# Fitting an antibody to a Sphingomonas DUF6894 protein

A phenylalanine sits among glycines in a loop of our target, a DUF6894 domain-containing protein from Sphingomonas. We edit an antibody Fv modelled against this loop and its surroundings, comparing each design with the current lead, initially the starting design. Every structure and every shift in binding here comes from computation, and none has been checked by experiment.

Target sequence: MQRYRFQFGDVGGFAGETLESDHSSGEDAMCDAARTAAEMLKEQAQAGPGLNGFTITIVGPDGQAVGGIEVLIRGPSDRL

Starting design: VH: EVHLVESGGALVKPGGSLKLSCAASGFTIKFKNISWVRQTPDKRLEWVATIAGIIGSQYYPDSVKGQFTISRDNAKNTLYLQMSSLKSEDTAMYYCSIHASVDSAYWGQGTSVTVSS VL: DVLMTQTPLSLPVSLGDQASISCKSSQSLLDFFGHNQLEWYLQKPGQSPKLLVYKASNLGSGVPDRFSGSGSGTDFTLKISRVEAEDLGTYYCFQTSNSTMAFGGGTKLEIK

The two are predicted to dock like this:
């Protein structure tokens, strides 16, 4: 088990919020990030209209990014 | 339509306190990264605070850390900036803003803060 | 913290000239997803800043195509192919990265 960081951001580049978690591999960390992204999107949808894109960058134990998820919302209006 | 309106700017004495408000309409402030930016009399723009949309974590440059507090009231759809220990260098026009994530960014008209003896 | 160095501070022009403004950051603005998170704003007297360019090279909504942004990493340029009177004002570059935001010092575009 090694320490990974999930770095949460908006699609405009501000990415200050982080969560640490332990995983046996980068692939396992990616699967957990995908589950996290799905839950975040579900929570936004349940809160009502105004879905937002977001990002999760996965940082490995050596401080290097090993993967990421970018959720883009496209509709009739690409605004807020 | 997205609209941001700042209020609460005033003339205050050094050492004083002031709370600014930013009323948002046309979108829900929850889940947004939204910021306070100030423009000093020499026209420089300075970022002073951001509240992040996921957890509500607050971020500040070192120049105002411990002096300013950003907060929001999701039920009122309103952002706040609590300022304390005000100094003459805090004299500025204060804007709330949302930086571009797609092709648009949003700024209010600003509210004026003057710190003078 | 990311330092943003914007040059020149003042740019006198004649109408119809090409103008070029430089912005340099103390660290790379390229994110993991391949985006350069650099914006350009124009502020006219008495107005709030208005977006011109996002992600270094994409024009904001309603921005005329005489504006263009370029650059990657740490070096960025805003160009105006033919300056018009409505382009006069102060230009700022702006960056976001991780938990910080910063503006360049501004460039005043004015008639000679």
């Amino acid at each position: 088990m090694q320490r990974y960081r999930f770095q949460f951001g908006d699609v405009g580049g501000f990415a200050g919020e982080t969560l640490e978690s332990d995983h046996s591999s980068g692939e396992d960390a990616m699967c957990d990030a995908a589950r996290t992204a799905a839950e975040m999107l579900k929570e936004q949808a349940q809160a009502g209209p105004g879905l937002n894109g977001f990002t999760i960058t996965i940082v490995g134990p050596d401080g290097q990014a090993v993967g990421g998820i970018e959720v883009l919302i496209r509709g009739p209006s690409d605004r807020l | 339509e997205v609209h941001l309106v700042e209020s609460g700017g005033a003339l205050v004495k050094p050492g004083g306190s002031l709370k600014l408000s930013c009323a948002a309409s046309g979108f829900t402030i929850k889940f947004k990264n939204i910021s306070w930016v100030r423009q000093t009399p020499d026209k420089r723009l300075e970022w002073v605070a951001t509240i992040a949309g996921i957890i509500g974590s607050q971020y500040y440059p070192d120049s105002v850390k411990g002096q300013f507090t950003i907060s929001r009231d999701n039920a009122k759809n309103t952002l706040y900036l609590q300022m304390s220990s005000l100094k003459s260098e805090d004299t500025a026009m204060y804007y709330c803003s949302i930086h571009a994530s797609v092709d648009s960014a949003y700024w209010g008209q600003g509210t004026s803060v003057t710190v003078s003896s | 913290d990311v330092l943003m160095t914007q040059t020149p501070l003042s740019l006198p022009v004649s109408l119809g000239d090409q103008a070029s403004i430089s912005c340099k950051s103390s660290q790379s603005l390229l994110d993991f997803f391949g985006h350069n998170q650099l914006e350009w704003y124009l502020q006219k007297p008495g107005q709030s800043p208005k977006l011109l360019v996002y992600k270094a090279s994409n024009l904001g909504s309603g921005v005329p195509d005489r504006f263009s942004g370029s650059g990657s990493g740490t070096d960025f340029t805003l160009k105006i192919s033919r300056v018009e009177a409505e382009d006069l004002g102060t230009y700022y570059c702006f960056q976001t990265s991780n938990s910080t935001m910063a503006f360049g010092g501004g460039t005043k575009l004015e008639i000679k």

H: and L: mark the antibody's heavy and light chains, and residues without a prefix belong to the target. Numbering is sequential along each chain.

## 1. L:F33L

L:Phe33, in CDR-L1, lies against Thr55, Gly68, Ile69 and Glu70. Is there any binding penalty from L:F33L?

Yes, a large one is predicted. Leucine only grazes Leu72, the antibody shifts, and the heavy chain loses contacts with Leu80. A flat ring probably covers the strand surface around Gly68 better than a smaller, branched side chain can.

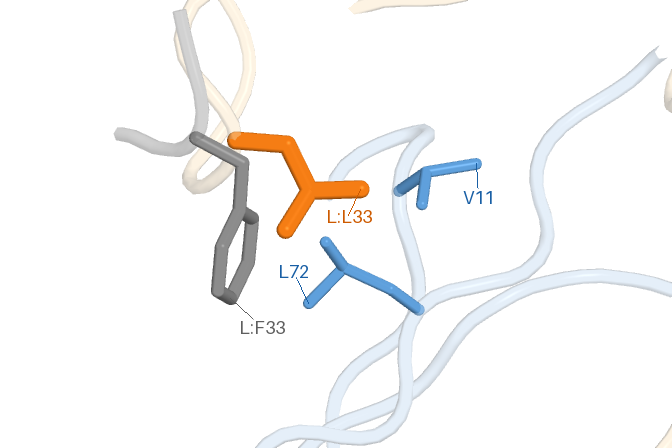
L:F33L with Val11 and Leu72, the old binder laid onto the new pose; in close-ups the old side chain is gray, the new one orange and the target blue. Dashes in these pictures mark polar contacts in a single prediction; some don't hold up in repeat predictions, and the text doesn't count them.

## 2. H:V102I

H:Val102, in CDR-H3, rests against Asp78. Would you expect H:V102I to destabilise the complex?

No, predicted stability stays about the same, and valine is kept. Isoleucine just brushes Ile73, so its extra carbon seems to find little to cover.

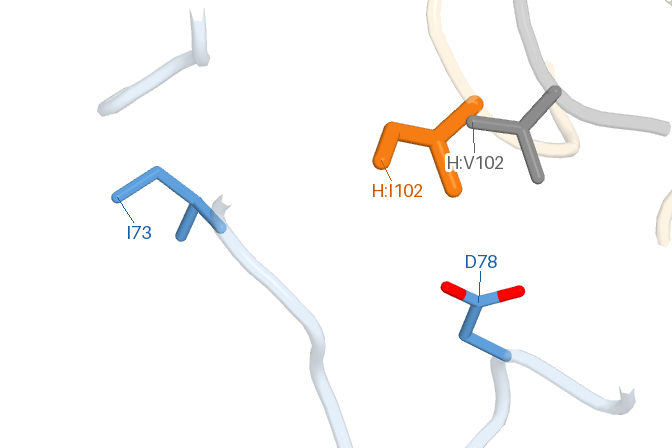
H:V102I with Ile73 and Asp78.

## 3. L:T96S

L:Thr96, in CDR-L3, hydrogen-bonds to the backbone of Gly12. If the L:T96S variant were made, would it lose grip?

No, its modelled grip tightens, and it becomes the current lead. Serine bonds to the Phe14 backbone instead, and L:Asn98 gains a backbone bond with Gly13, though H:His99 loses its bond to Gly12. Dropping the methyl group while keeping the hydroxyl may let the two loops fit more closely.

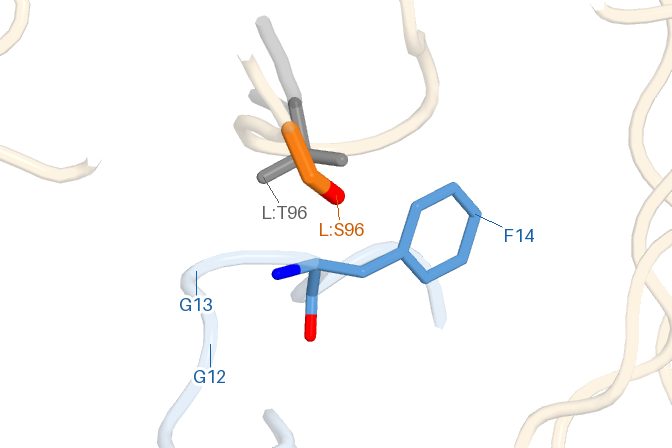
L:T96S with Gly12, Gly13 and Phe14.

## 4. L:Q37R

L:Gln37, in CDR-L1, hydrogen-bonds to the Val11 backbone and touches Gly12 and Gly13. Does L:Q37R carry a binding penalty?

Yes, and the computed cost is heavy. Arginine bonds to the Gly13 backbone, but L:Lys55 loses its bond to Val11 and L:Asn98 its bond to Gly13. The longer, charged side chain probably disturbs its neighbours' fit around the loop.

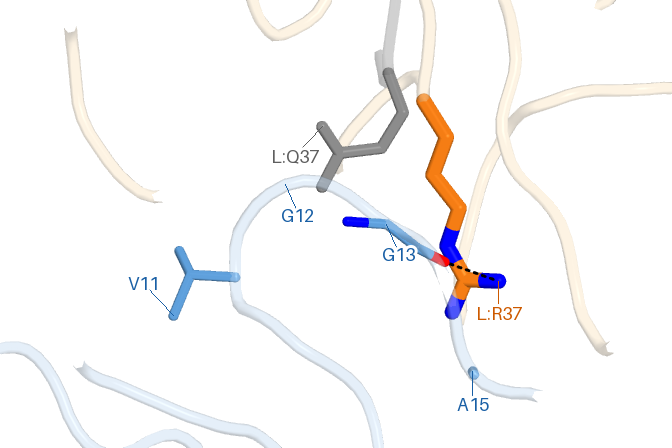
L:Q37R with Val11, Gly12, Gly13 and Ala15.

## 5. L:S99N

L:Ser99, in CDR-L3, has only glancing contact with Phe14 and Gly16. Should L:S99N destabilise the complex?

Yes, the model finds it less stable. Asparagine makes the same faint contacts, while backbone bonds from L:Asn98 to Gly16 and H:Ser57 to Glu17 disappear. Any effect looks indirect, since the edited residue's own contacts do not explain it.

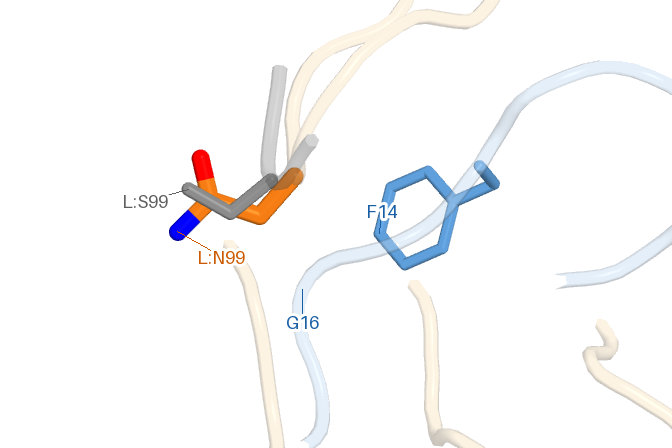
L:S99N with Phe14 and Gly16.

## 6. H:D103T

H:Asp103, in CDR-H3, forms a salt bridge with Arg79. Would the H:D103T variant lose its hold on the target?

No, it is predicted to hold tighter and becomes the current lead. Threonine touches Asp78 and hydrogen-bonds to it. CDR-H1 also resettles, giving up contacts with Asn52 for new ones with Ala47, Pro49 and Gly50. A neutral hydroxyl may suit an acidic neighbour, but the gain could equally come from that wider rearrangement.

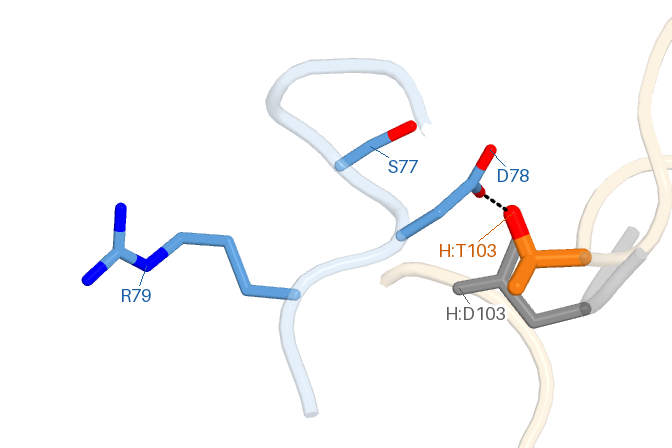
H:D103T with Ser77, Asp78 and Arg79.

## 7. L:Q37W

In the current lead, L:Gln37 simply rests against Gly13. Is there a price in binding for L:Q37W?

Yes, the predicted price is steep. Tryptophan still touches Gly13, but CDR-H3 loses contacts with Val11 and Asp78, and H:Tyr59 loses its bond to the Glu17 backbone. The bulky ring probably needs more room than this spot offers.

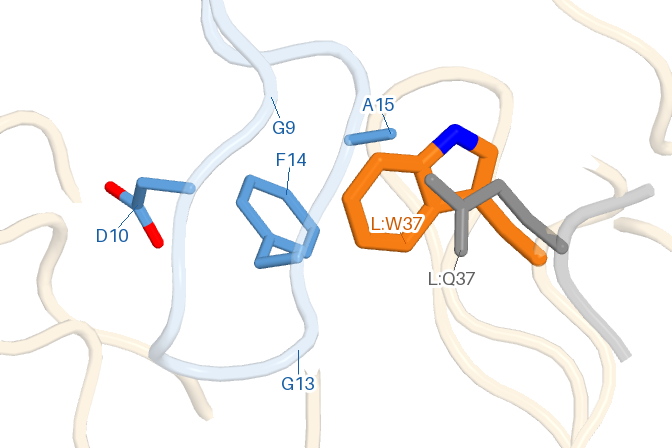
L:Q37W with Asp10, Gly13, Phe14 and Ala15, the old binder laid onto the new pose.

## 8. L:Q37R

Arginine returns to replace the glutamine beside Gly13, now with H:Thr103 present. Would you expect L:Q37R to destabilise this complex?

Yes, computed stability falls sharply. Arginine bonds to the backbones of Asp10 and Gly13 and touches Ala15, yet CDR-H1 loses Pro49 and Gly50, and H:His99 loses Val11. New hydrogen bonds apparently cannot compensate for a side chain that displaces other contacts.

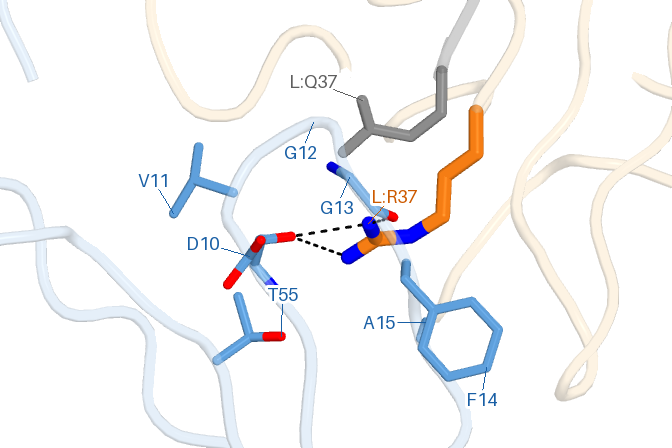
L:Q37R with Asp10, Gly13, Ala15 and nearby target residues.

## 9. H:H99R + H:V102L + L:S97T + L:N98G

In CDR-H3, H:His99 touches Val11 and Gly12 and bonds through its backbone to Asn52, while H:Val102 now touches Val11. In CDR-L3, L:Ser97 skims Gly13 to Ala15, and L:Asn98 bonds to Gln7 and pairs its backbone with Ala15 and Gly16. Would H:H99R + H:V102L + L:S97T + L:N98G loosen the grip?

No, the expected grip tightens, and this design becomes the current lead. Arginine keeps histidine's contacts, leucine reaches Leu72, and threonine grazes Gly13. Glycine gives up Gln7 but preserves the backbone pairing. Elsewhere, L:Lys55 gains a salt bridge with Glu70. The bridge and the hydrophobic contact may both help, but no single edit can be credited.

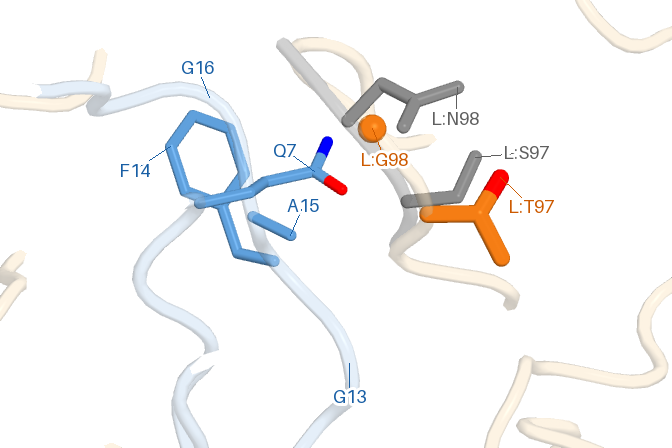
L:N98G + L:S97T with Gln7 and Gly13 through Gly16.

## 10. H:I54R

H:Ile54, in CDR-H2, nestles against Phe8, Glu17 and Met40, and its backbone bonds to Glu17. Any binding penalty from H:I54R?

None is predicted, and no bonus either, so isoleucine stays. Arginine forms a salt bridge with Glu43 but abandons the old contacts, and H:Gly56 and H:Ser57 lose their backbone bonds to Glu17. The gain and losses seem to cancel.

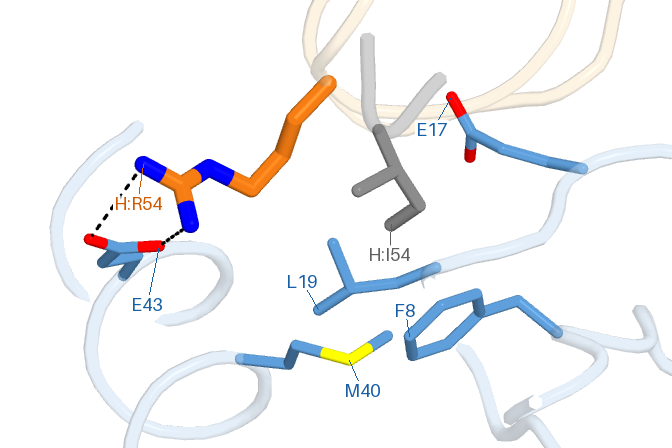
H:I54R with Phe8, Glu17, Leu19, Met40 and Glu43.

## 11. L:E39Q

L:Glu39 lies just within reach of Gly12. Would L:E39Q make the complex less stable?

No, modelled stability is about level, and the edit is not kept. Glutamine's amide can donate a hydrogen bond, and it makes one to the Gly12 backbone. H:Thr103 loses its bond to Asp78, perhaps offsetting that gain.

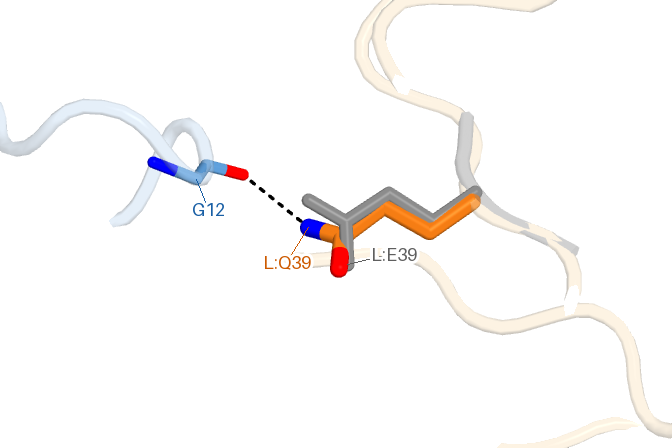
L:E39Q with Gly12.

## 12. H:T50H

H:Thr50, in CDR-H2, sits against Phe14. If the H:T50H variant were made, would its grip slacken?

Yes, the predicted grip loosens greatly. Histidine still touches Phe14, but H:Lys32 loses its bond to Gly50, H:Ser57 its bond to Glu17, and H:Leu102 its contact with Leu72. Such scattered losses suggest that a larger residue beside Phe14 changes how the whole antibody sits.

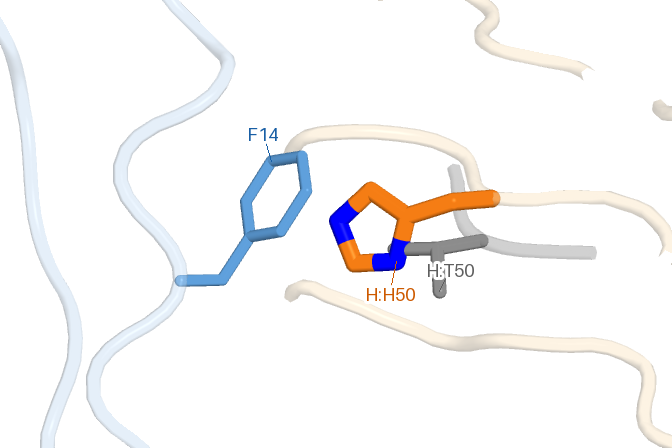
H:T50H with Phe14.

## 13. L:S96M

L:Ser96 touches Phe14 and bonds to its backbone through both hydroxyl and main chain. Does binding pay for L:S96M?

Yes, a penalty is computed. Methionine spreads over Gly12, Gly13 and Phe14 without either bond, and several CDR-H2 contacts with Glu17 vanish. With serine ahead of both threonine and methionine, this position appears to favor a small hydrogen-bonding side chain.

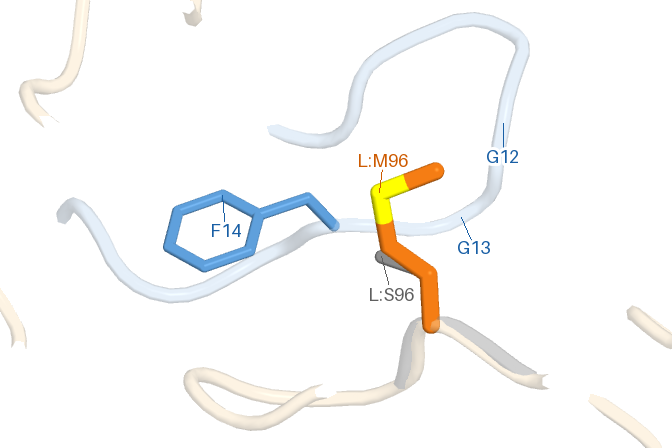
L:S96M with Gly12, Gly13 and Phe14.

## 14. L:S99N

L:Ser99 still only skims Phe14 and Gly16, but now follows a glycine. Would you expect L:S99N to destabilise this version of the complex?

No, predicted stability hardly moves, and serine stays. Asparagine makes the same light contacts, with no losses elsewhere. Its earlier cost seems to have depended on the surrounding sequence.

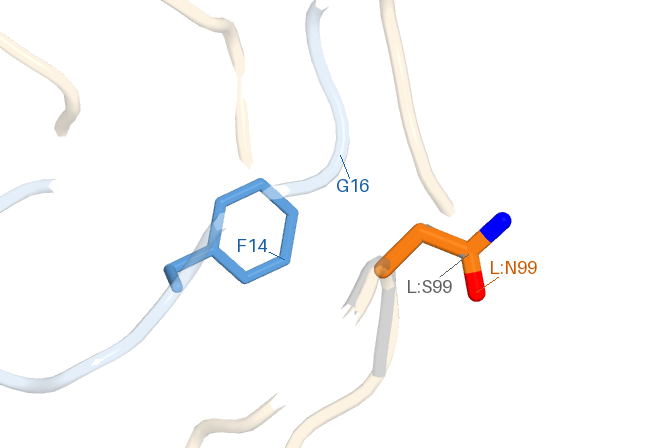
L:S99N with Phe14 and Gly16.

## 15. H:F31Y + H:R99S + H:S101M + L:S99D

H:Phe31, in CDR-H1, lies along the helix at Glu43, Gln44 and Ala47. H:Arg99 contacts Val11, Gly12 and Asn52. H:Ser101 grazes Val11 and Asn52, as L:Ser99 does Phe14 and Gly16. Would H:F31Y + H:R99S + H:S101M + L:S99D lose grip?

Yes, the modelled grip weakens. Tyrosine adds a bond to Glu43, but the other new residues touch the target only lightly. The Leu72 contact, the Asp78 bond and the Glu70 salt bridge all go. Shortening H:Arg99 may undermine them, although the edits cannot be judged separately.

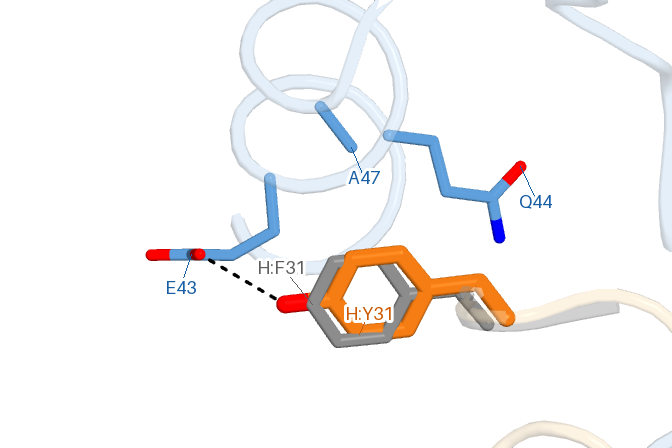
H:F31Y with Glu43, Gln44 and Ala47.

## 16. H:T103D

H:Thr103 touches Asp78 and hydrogen-bonds to it. Is there a binding penalty for restoring aspartate with H:T103D?

Neither penalty nor bonus is predicted, and threonine stays. Aspartate puts a like charge near Asp78, which would normally be unfavorable, so the contacts do not explain the tie. Threonine's earlier advantage evidently depends on context.

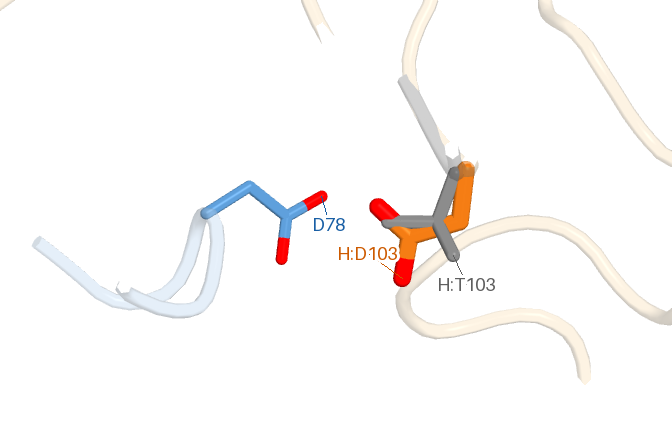
H:T103D with Asp78.

## 17. H:T28F + H:R99F + L:E39T + L:T100V

H:Thr28 touches Ala47, bonds to its backbone and pairs its own backbone with Pro49. H:Arg99 meets Val11, Gly12 and Asn52, while L:Glu39 and L:Thr100 brush Gly12 and Phe14 respectively. Should H:T28F + H:R99F + L:E39T + L:T100V destabilise the complex?

Yes, a large loss of stability is predicted. H:Phe28 keeps the Ala47 contact but neither bond, and H:Phe99 only grazes Gly12. L:Thr39 has no lasting contact, and L:Val100 still just brushes Phe14. Bonds to Glu17 and the Leu72 contact also disappear. Lost hydrogen bonding is a plausible cause, but the blame cannot be assigned to one edit.

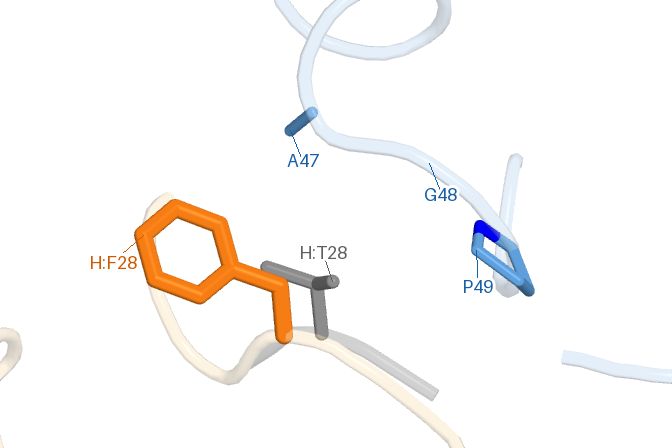
H:T28F with Ala47, Gly48 and Pro49.

## What this target wants

The best design is design 9, which carries L:T96S + H:D103T + H:H99R + H:V102L + L:S97T + L:N98G. It is predicted to bind far better than the start, and its interface is modelled with confidence.

Final design: VH: EVHLVESGGALVKPGGSLKLSCAASGFTIKFKNISWVRQTPDKRLEWVATIAGIIGSQYYPDSVKGQFTISRDNAKNTLYLQMSSLKSEDTAMYYCSIRASLTSAYWGQGTSVTVSS VL: DVLMTQTPLSLPVSLGDQASISCKSSQSLLDFFGHNQLEWYLQKPGQSPKLLVYKASNLGSGVPDRFSGSGSGTDFTLKISRVEAEDLGTYYCFQSTGSTMAFGGGTKLEIK

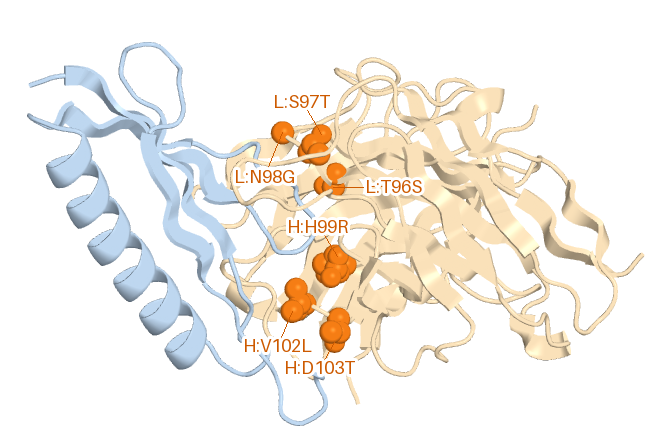
The whole final complex, with the target pale blue, the binder pale orange and side chains that differ from the start as orange spheres.

The predictions favor a close fit around the loop from Asp10 to Glu17, where glycines leave the backbone accessible. Small L:Ser96 bonds to the Phe14 backbone, L:Gly98 pairs with Ala15 and Gly16, and compact H:Thr50 joins H:Tyr59 and L:Met101 around Phe14. The CDR-H2 backbone holds Glu17, and L:Gln37 rests against Gly13.

Beyond that loop, the models favor an aromatic ring at L:33 over the strands. The best design also places H:Phe31 on the helix, H:Thr28 at Ala47 and Pro49, H:Leu102 against Leu72 and L:Lys55 opposite Glu70, though these roles are not tested individually. Keeping H:Arg99 is prudent, since both designs that replace it fall behind, each with other edits. Positions H:54, L:39 and H:103 tolerate the single edits tried in that design.

Above all, the predictions argue against added bulk beside the central loop: arginine or tryptophan at L:37, histidine at H:50 and methionine at L:96. A new hydrogen bond or salt bridge should always be weighed against the contacts it displaces.